Client: The target is the Topoisomerase 6 subunit A/Spo11 TOPRIM domain-containing protein from the TACK group.

Target sequence, possibly one domain of the protein: MSLPVVILTDGDVYGEHIAMVIKSGSANAAHLRELTVPDAKWVGVWATDIEKYKLPTIPMTESDIKRCHDLKKDPRYQDGIWKKELEVFLKIKRKAELEAFSKYGLTNITDKYLPQKLELAKSL

Starting minibinder sequence: PSRALIVAMLIAREADKYPRKNNLPMYFIIGFKDGILTLRPDGELVFRDAKTGRIYRASVKDVQ

Predicted structure:
Amino acid sequence: MSLPVVILTDGDVYGEHIAMVIKSGSANAAHLRELTVPDAKWVGVWATDIEKYKLPTIPMTESDIKRCHDLKKDPRYQDGIWKKELEVFLKIKRKAELEAFSKYGLTNITDKYLPQKLELAKSL
Amino acid sequence: PSRALIVAMLIAREADKYPRKNNLPMYFIIGFKDGILTLRPDGELVFRDAKTGRIYRASVKDVQ
Repeated sequence: MSLPVVILTDGDVYGEHIAMVIKSGSANAAHLRELTVPDAKWVGVWATDIEKYKLPTIPMTESDIKRCHDLKKDPRYQDGIWKKELEVFLKIKRKAELEAFSKYGLTNITDKYLPQKLELAKSL
Repeated sequence: PSRALIVAMLIAREADKYPRKNNLPMYFIIGFKDGILTLRPDGELVFRDAKTGRIYRASVKDVQ
């Protein structure tokens, strides 16, 4: 493919799993199996971004915590960023919506966050 | 989807600040529990509903 594909999600366990499904597919979401993009890069929002960018958060729910534990058993989450970010979510027990960047102004996503994350993605 | 649309519009506005092309250098996929919003380089928005699988199309130029 000629142009890169970048994945943005909310900073929660569901967002992390959406990114995984886009890259690898899902047995439970047949409508997504044919749309896998293995080369897509998940650039955010990571659990580690919450502290780094001092994002406003809300508490994880019981469902969020259970989902983290369930995904830790999934073979795709056994190493790399996928494992790391799940472990950070469970450590902090907080999540951030994409709108959390509004604390820093309307354009913070496009003027600071995305440029920094896209530059990091080049080195991956 | 209003959150995904807000982010998509902000990204598209950055392309408009650089009028030599007006295209984004990449595809953006903005993922939510209820669906996936794809922002194509030319400003087309494609939403795929997770529950129904239906596809809705719009352009960032039609949304202010």

Consultant: However plausible, the structures and binding effects described here are computed, not measured.

Client: What happens on changing the binder's glycine 31 to tryptophan?

Consultant: Gly31, in the first strand, shares a backbone hydrogen bond with target Leu8. With tryptophan, predicted affinity is far lower than for the starting design, which remains the parent, meaning the best design so far. No reliable bound structure emerges. Probably the paired backbones leave too little room for a large ring.

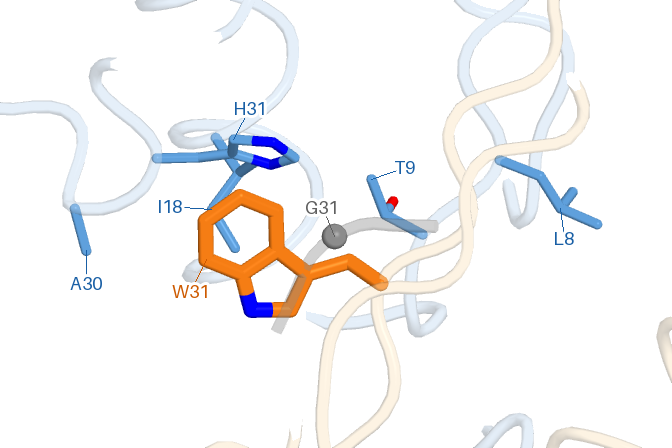
Glycine 31 to tryptophan, with the old side chain gray, the new one orange, and target Leu8, Thr9, Ile18, Ala30 and His31 blue. Throughout, dashed lines are the polar contacts of just the one model drawn; a bond that most other predictions lack is treated as absent in the text.

Client: What about proline 25, isoleucine 29 and isoleucine 36, each to tryptophan?

Consultant: Loop residue Pro25 grazes target Leu3 and Pro4. Ile29, in the first strand, lies against target Val5 and Ile22 and makes backbone hydrogen bonds to Val6 and Leu8. Ile36, in the second strand, meets target Leu32. Predicted affinity is much lower, and the variant cannot be placed with confidence. Crowding is plausible, but no single replacement can be blamed.

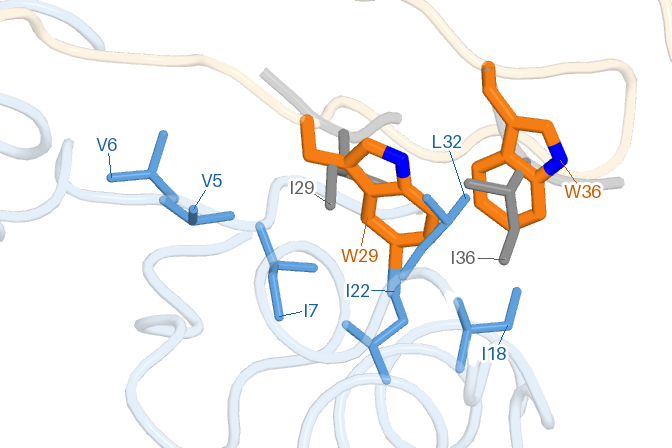
Isoleucines 29 and 36 to tryptophan, with target Val5, Val6, Ile22 and Leu32.

Client: And methionine 26 to leucine?

Consultant: Met26, in the loop before the first strand, contacts target Pro4, Val6 and Leu118. Leucine gives lower predicted affinity and leaves the binding arrangement uncertain. Both residues are hydrophobic, so the difference may lie in how their shapes fit.

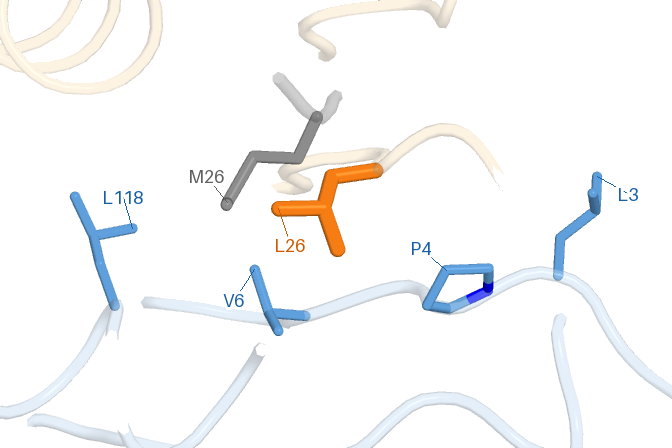
Methionine 26 to leucine, with target Leu3, Pro4, Val6 and Leu118.

Client: How about alanine 4 to glutamate with arginine 54 to lysine?

Consultant: Neither Ala4 in the helix nor Arg54 in the fourth strand touches the target consistently. Predicted affinity is about the same, so the parent stays. The new residues make no lasting contact either. Binder Ile11, Glu14 and Tyr18 gain contacts with target Leu8, Leu114 and Lys122, respectively, without evident benefit.

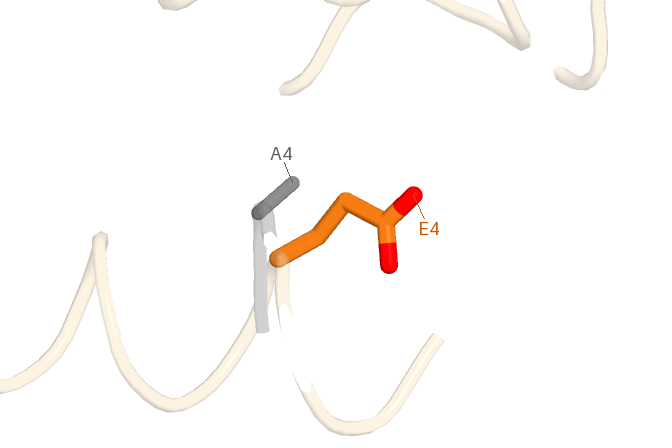
Alanine 4 to glutamate, with no target residue near enough to draw.

Client: What does proline 25 to valine do?

Consultant: Pro25 only brushes target Leu3 and Pro4. Predicted affinity comes out far lower, with no dependable model of the complex. Such light contacts do not explain the loss; the loop's conformation may change.

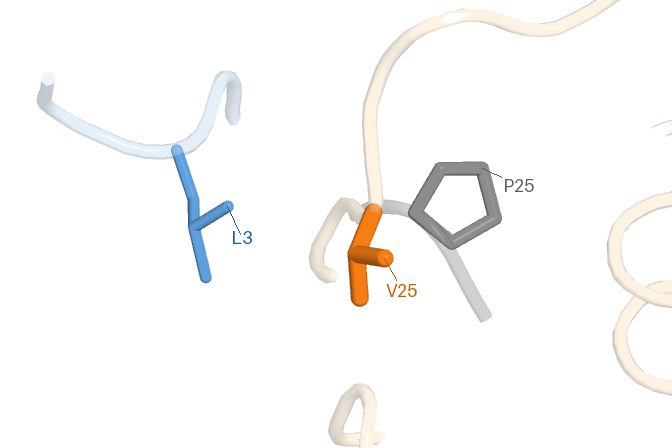
Proline 25 to valine, with target Leu3.

Client: And phenylalanine 28 to glutamate?

Consultant: Phe28, in the first strand, rests against target Val6. This variant has much lower predicted affinity and no clear position on the target. A carboxylate would probably be costly to bury against a hydrophobic surface.

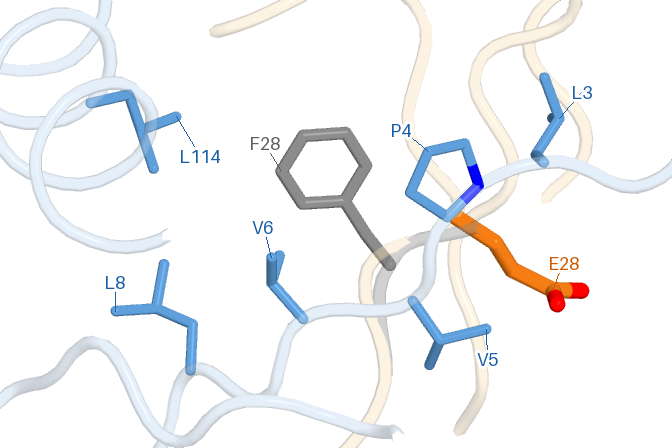
Phenylalanine 28 to glutamate, with target Val6, Leu8 and Leu114.

Client: What about arginine 3 to lysine, leucine 24 to arginine and proline 25 to lysine together?

Consultant: Helix residue Arg3 contacts target Glu99. In the loop, Leu24 has no regular partner, and Pro25 grazes target Leu3 and Pro4. Predicted affinity is far higher, and this variant becomes the parent. Lys3 keeps the Glu99 contact, Arg24 reaches target Leu3, and Lys25 brushes Pro4. Binder Lys21 also meets target Pro4, and binder Ile36 meets target Ile18. The loop may sit more favorably, though the three replacements cannot be judged separately.

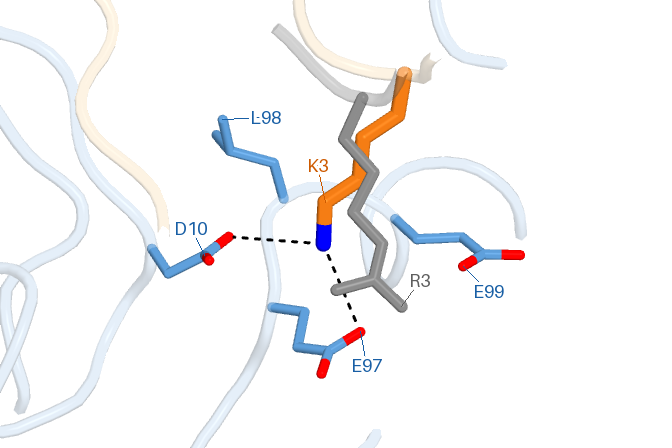
Arginine 3 to lysine, with target Asp10, Glu97, Leu98 and Glu99.

Client: What follows from glutamate 14 to proline with arginine 57 to lysine?

Consultant: Helix residue Glu14 lies near the like-charged target Asp111, while Arg57, in the fourth strand, skims target His31. Predicted affinity is lower. Neither new residue holds a target contact. Binder Arg13 gains a hydrogen bond to target Thr110, but binder Tyr18 and Lys21 lose target Leu118 and Pro4. Proline may distort the helix enough to outweigh any relief from repulsion.

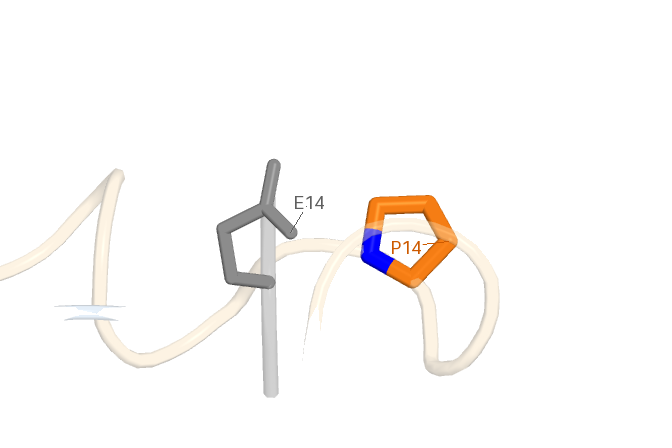
Glutamate 14 to proline, with the old binder laid onto the new pose and no target residue near enough to draw.

Client: And isoleucine 30 to alanine with valine 46 to glutamate?

Consultant: Ile30, in the first strand, lightly touches target Leu8 and Leu98; Val46, in the third, leans on target His31. The pair gives far lower predicted affinity. Ala30 only grazes Leu8, Glu46 loses His31, and the binder shifts, trading several contacts. Removing two hydrophobic side chains that favor strands may unsettle the binder's sheet.

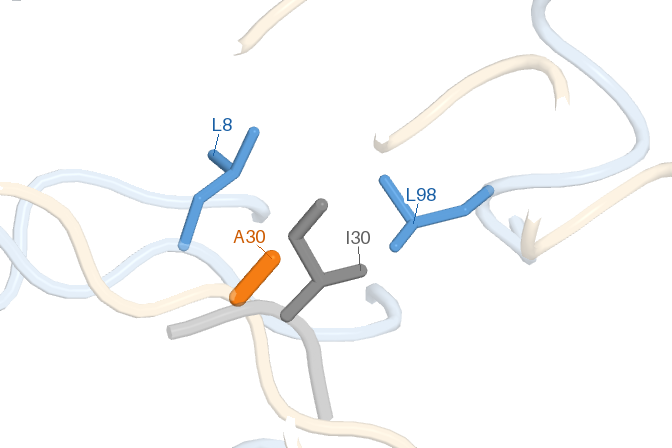
Isoleucine 30 to alanine, with target Leu8 and Leu98.

Client: How does phenylalanine 28 to alanine fare?

Consultant: In this parent, Phe28 still contacts target Val6. Predicted affinity is much lower, and no trustworthy complex emerges. Since alanine and glutamate both do poorly, losing the large hydrophobic ring is a likelier explanation than charge alone.

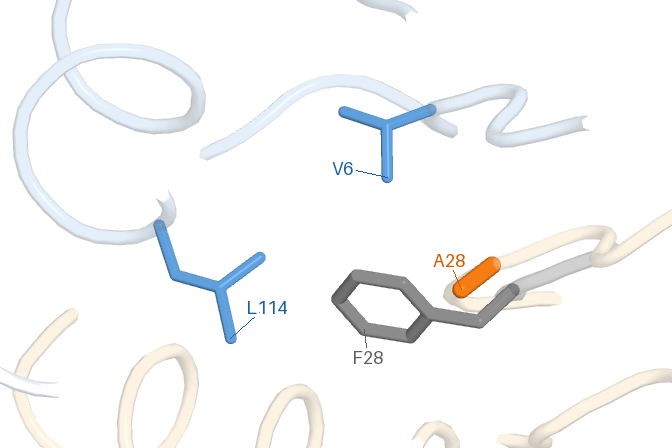
Phenylalanine 28 to alanine, with target Val6 and Leu114.

Client: What about methionine 26 to valine?

Consultant: Met26 lies against target Pro4, Val6 and Leu118. Predicted affinity is higher, making this the new parent. Val26 keeps the Pro4 contact, and the binder shifts. Its Phe28 gains target Leu8 and Leu114, and its Glu14 gains Thr110, while its Val7 and Leu10 give up some contacts. Valine's shorter side chain may let Phe28 settle in where methionine and leucine do not, although leucine appears in a different parent.

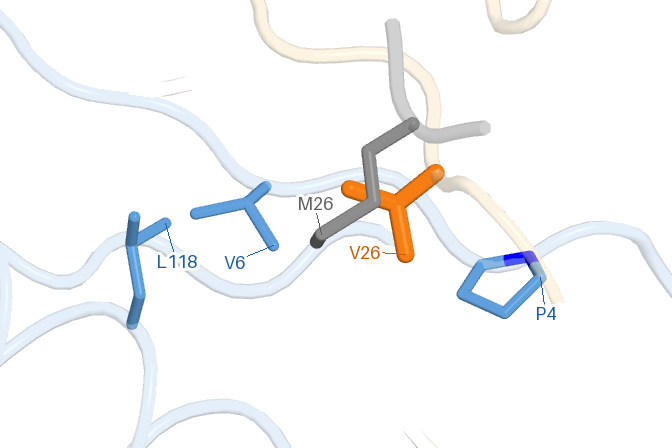
Methionine 26 to valine, with target Pro4, Val6 and Leu118.

Client: And arginine 24 to leucine with phenylalanine 32 to lysine?

Consultant: Arg24 now has no consistent target contact, and Phe32, in the first strand, skims target Asp10 and Ile18. Predicted affinity is far lower, with the bound arrangement unresolved. Those sparse contacts do not account for it, and either replacement could be responsible.

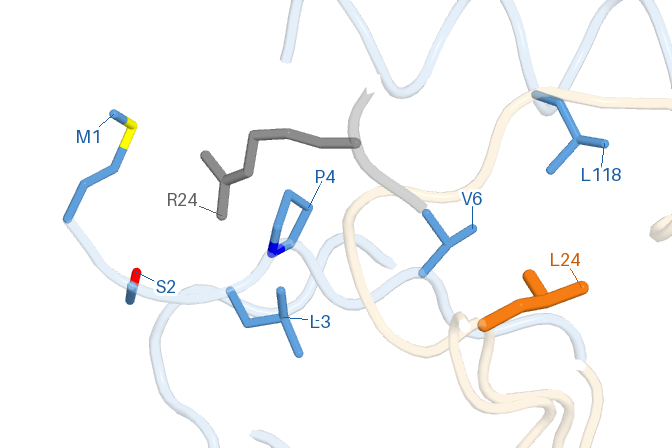
Arginine 24 to leucine, with the variant laid onto the parent's pose beside target Leu3, Pro4, Val6 and Leu118.

Client: What does lysine 3 to arginine do?

Consultant: Lys3 sits against target Glu99. Predicted affinity is essentially unchanged, and the parent keeps lysine. Arg3 retains that contact but approaches the like-charged target Lys103, while binder Tyr18 gains a hydrogen bond to the backbone of target Thr110. Either basic residue seems acceptable, suggesting that the earlier three-part gain owes more to the loop.

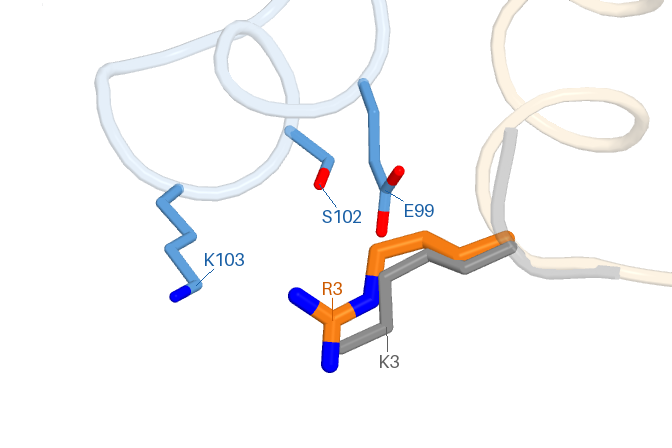
Lysine 3 to arginine, with target Glu99, Ser102 and Lys103.

Client: How about lysine 3 to phenylalanine, alanine 15 to phenylalanine and lysine 25 to methionine?

Consultant: Lys3 contacts target Glu99, helix residue Ala15 grazes target Leu114 and Leu118, and Lys25 brushes target Leu3 and Pro4. The result is much lower predicted affinity. Phe3 touches Glu99 and adds target Leu106, Phe15 finds no stable partner, and Met25 keeps the light contacts. The binder moves, and its Phe28 loses target Leu8, Leu114 and Leu118. Added bulk on the helix may pry that ring away.

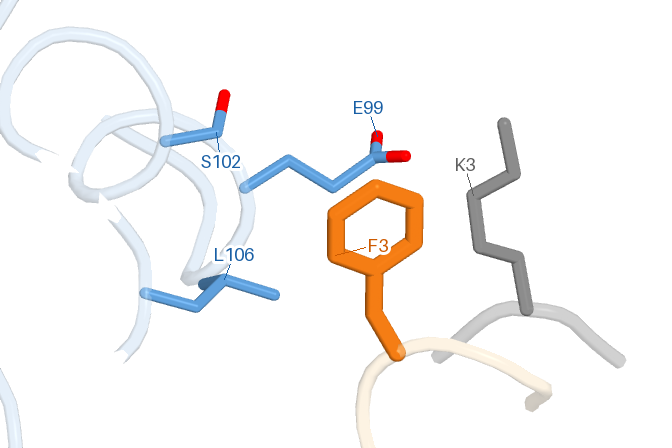
Lysine 3 to phenylalanine, with the old binder laid onto the new pose beside target Glu99, Ser102 and Leu106.

Client: And aspartate 34 to glutamate?

Consultant: Asp34, in the loop after the first strand, makes no sustained target contact. Predicted affinity is far lower. Glu34 makes none either, but the binder shifts and its Lys3 loses target Glu99. Direct contacts at position 34 offer no explanation; perhaps the shorter aspartate supports the turn.

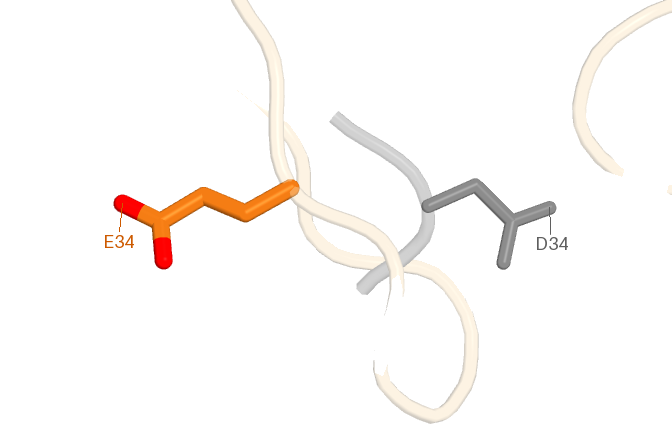
Aspartate 34 to glutamate, with the old binder laid onto the new pose and no target residue near enough to draw.

Client: What about proline 19 to leucine with alanine 58 to serine?

Consultant: Neither Pro19, at the helix's end, nor Ala58, in the fourth strand, regularly touches the target. This variant has higher predicted affinity and becomes the parent. Leu19 rests on target Leu118, while Ser58 has no steady partner. Binder Ala15 meets target Leu114, and binder Arg24 forms a salt bridge with target Glu119 and a hydrogen bond to the Leu118 backbone. Leucine plausibly extends the hydrophobic interface, though its effect is not isolated.

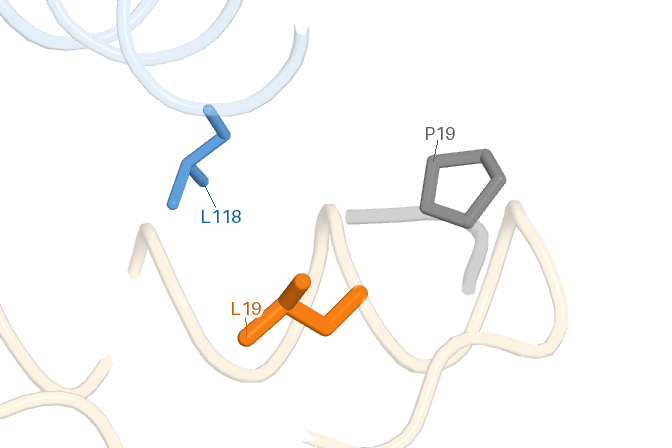
Proline 19 to leucine, with target Leu118.

Client: What happens with lysine 25 to threonine, isoleucine 29 to asparagine and alanine 50 to valine?

Consultant: Lys25 contacts target Leu3, and loop residue Ala50 contacts target His31. Ile29 lies against target Val5, Ile7 and Ile22 while pairing with the Val6 and Leu8 backbone. Predicted affinity hardly changes, so the parent stands. Thr25 keeps Leu3, and Val50 loses His31. Asn29 gives up the hydrophobic contacts but preserves the pairing and adds a hydrogen bond to the Val6 backbone, which may compensate.

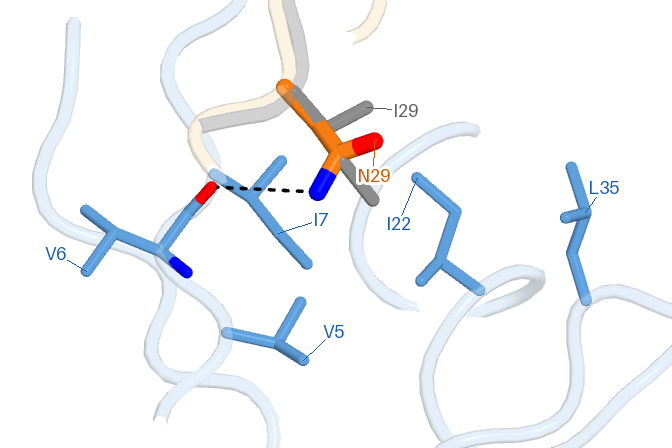
Isoleucine 29 to asparagine, with target Val5, Val6, Ile7 and Ile22.

Client: And valine 7 to isoleucine with isoleucine 36 to leucine?

Consultant: Helix residue Val7 touches target Glu99, and Ile36 touches target Leu32. Predicted affinity stays about level, and neither replacement is kept. Ile7 adds target Ser102, while Leu36 trades Leu32 for glancing contacts with target Ile18 and Ile22. Binder Ile29 and Arg48 lose contacts with target Ile7 and His31. Small gains and losses may cancel.

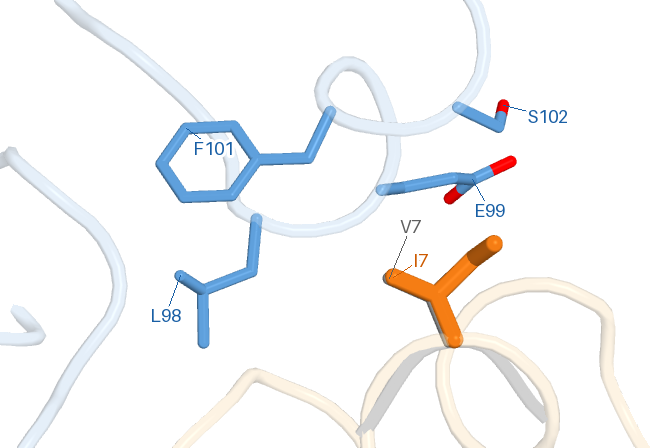
Valine 7 to isoleucine, with target Leu98, Glu99, Phe101 and Ser102.

Client: Which design is best overall?

Consultant: The one carrying Lys3, Leu19, Arg24, Lys25, Val26 and Ser58. Its predicted affinity is far higher than the starting design's, and its interface is modelled with confidence.

Its sequence is: PSKALIVAMLIAREADKYLRKNNRKVYFIIGFKDGILTLRPDGELVFRDAKTGRIYRSSVKDVQ

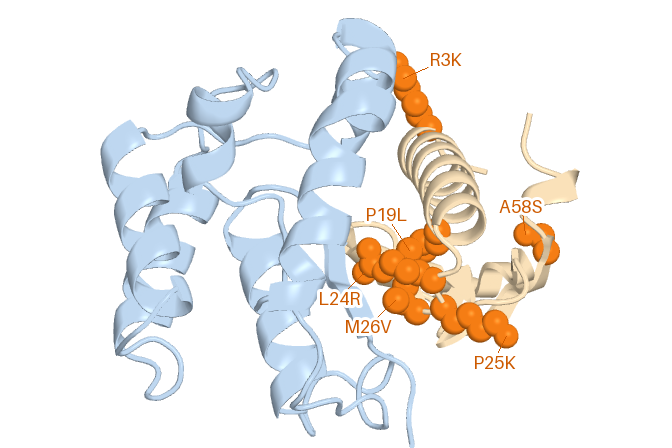
The whole final complex, with the target pale blue, the binder pale orange, and side chains that differ from the start as orange spheres.

Client: What does this target want from a binder?

Consultant: The predictions favor a strand that pairs, through binder positions 27, 29 and 31, with the target backbone from Pro4 to Asp10. They favor glycine at 31 and a large hydrophobic residue at 28, where phenylalanine meets target Val6, Leu8, Leu114 and Leu118. Position 29 accepts isoleucine or, in one combination, asparagine.

Alongside, they favor a helix whose hydrophobic Leu10, Ile11, Ala15, Tyr18 and Leu19 cover target Leu106, Leu114 and Leu118, with lysine or arginine at binder position 3 near target Glu99. In the connecting loop, the preferred design has a compact valine at 26 and an arginine at 24 that reaches target Glu119.

On the binder, the predictions argue against tryptophan at 31, alanine or glutamate at 28, glutamate at 34 and, in the starting loop, valine at 25 or leucine at 26. Combined replacements also caution, less directly, against proline in mid-helix, extra aromatic bulk at the interface, and removing hydrophobic residues from the binder's sheet.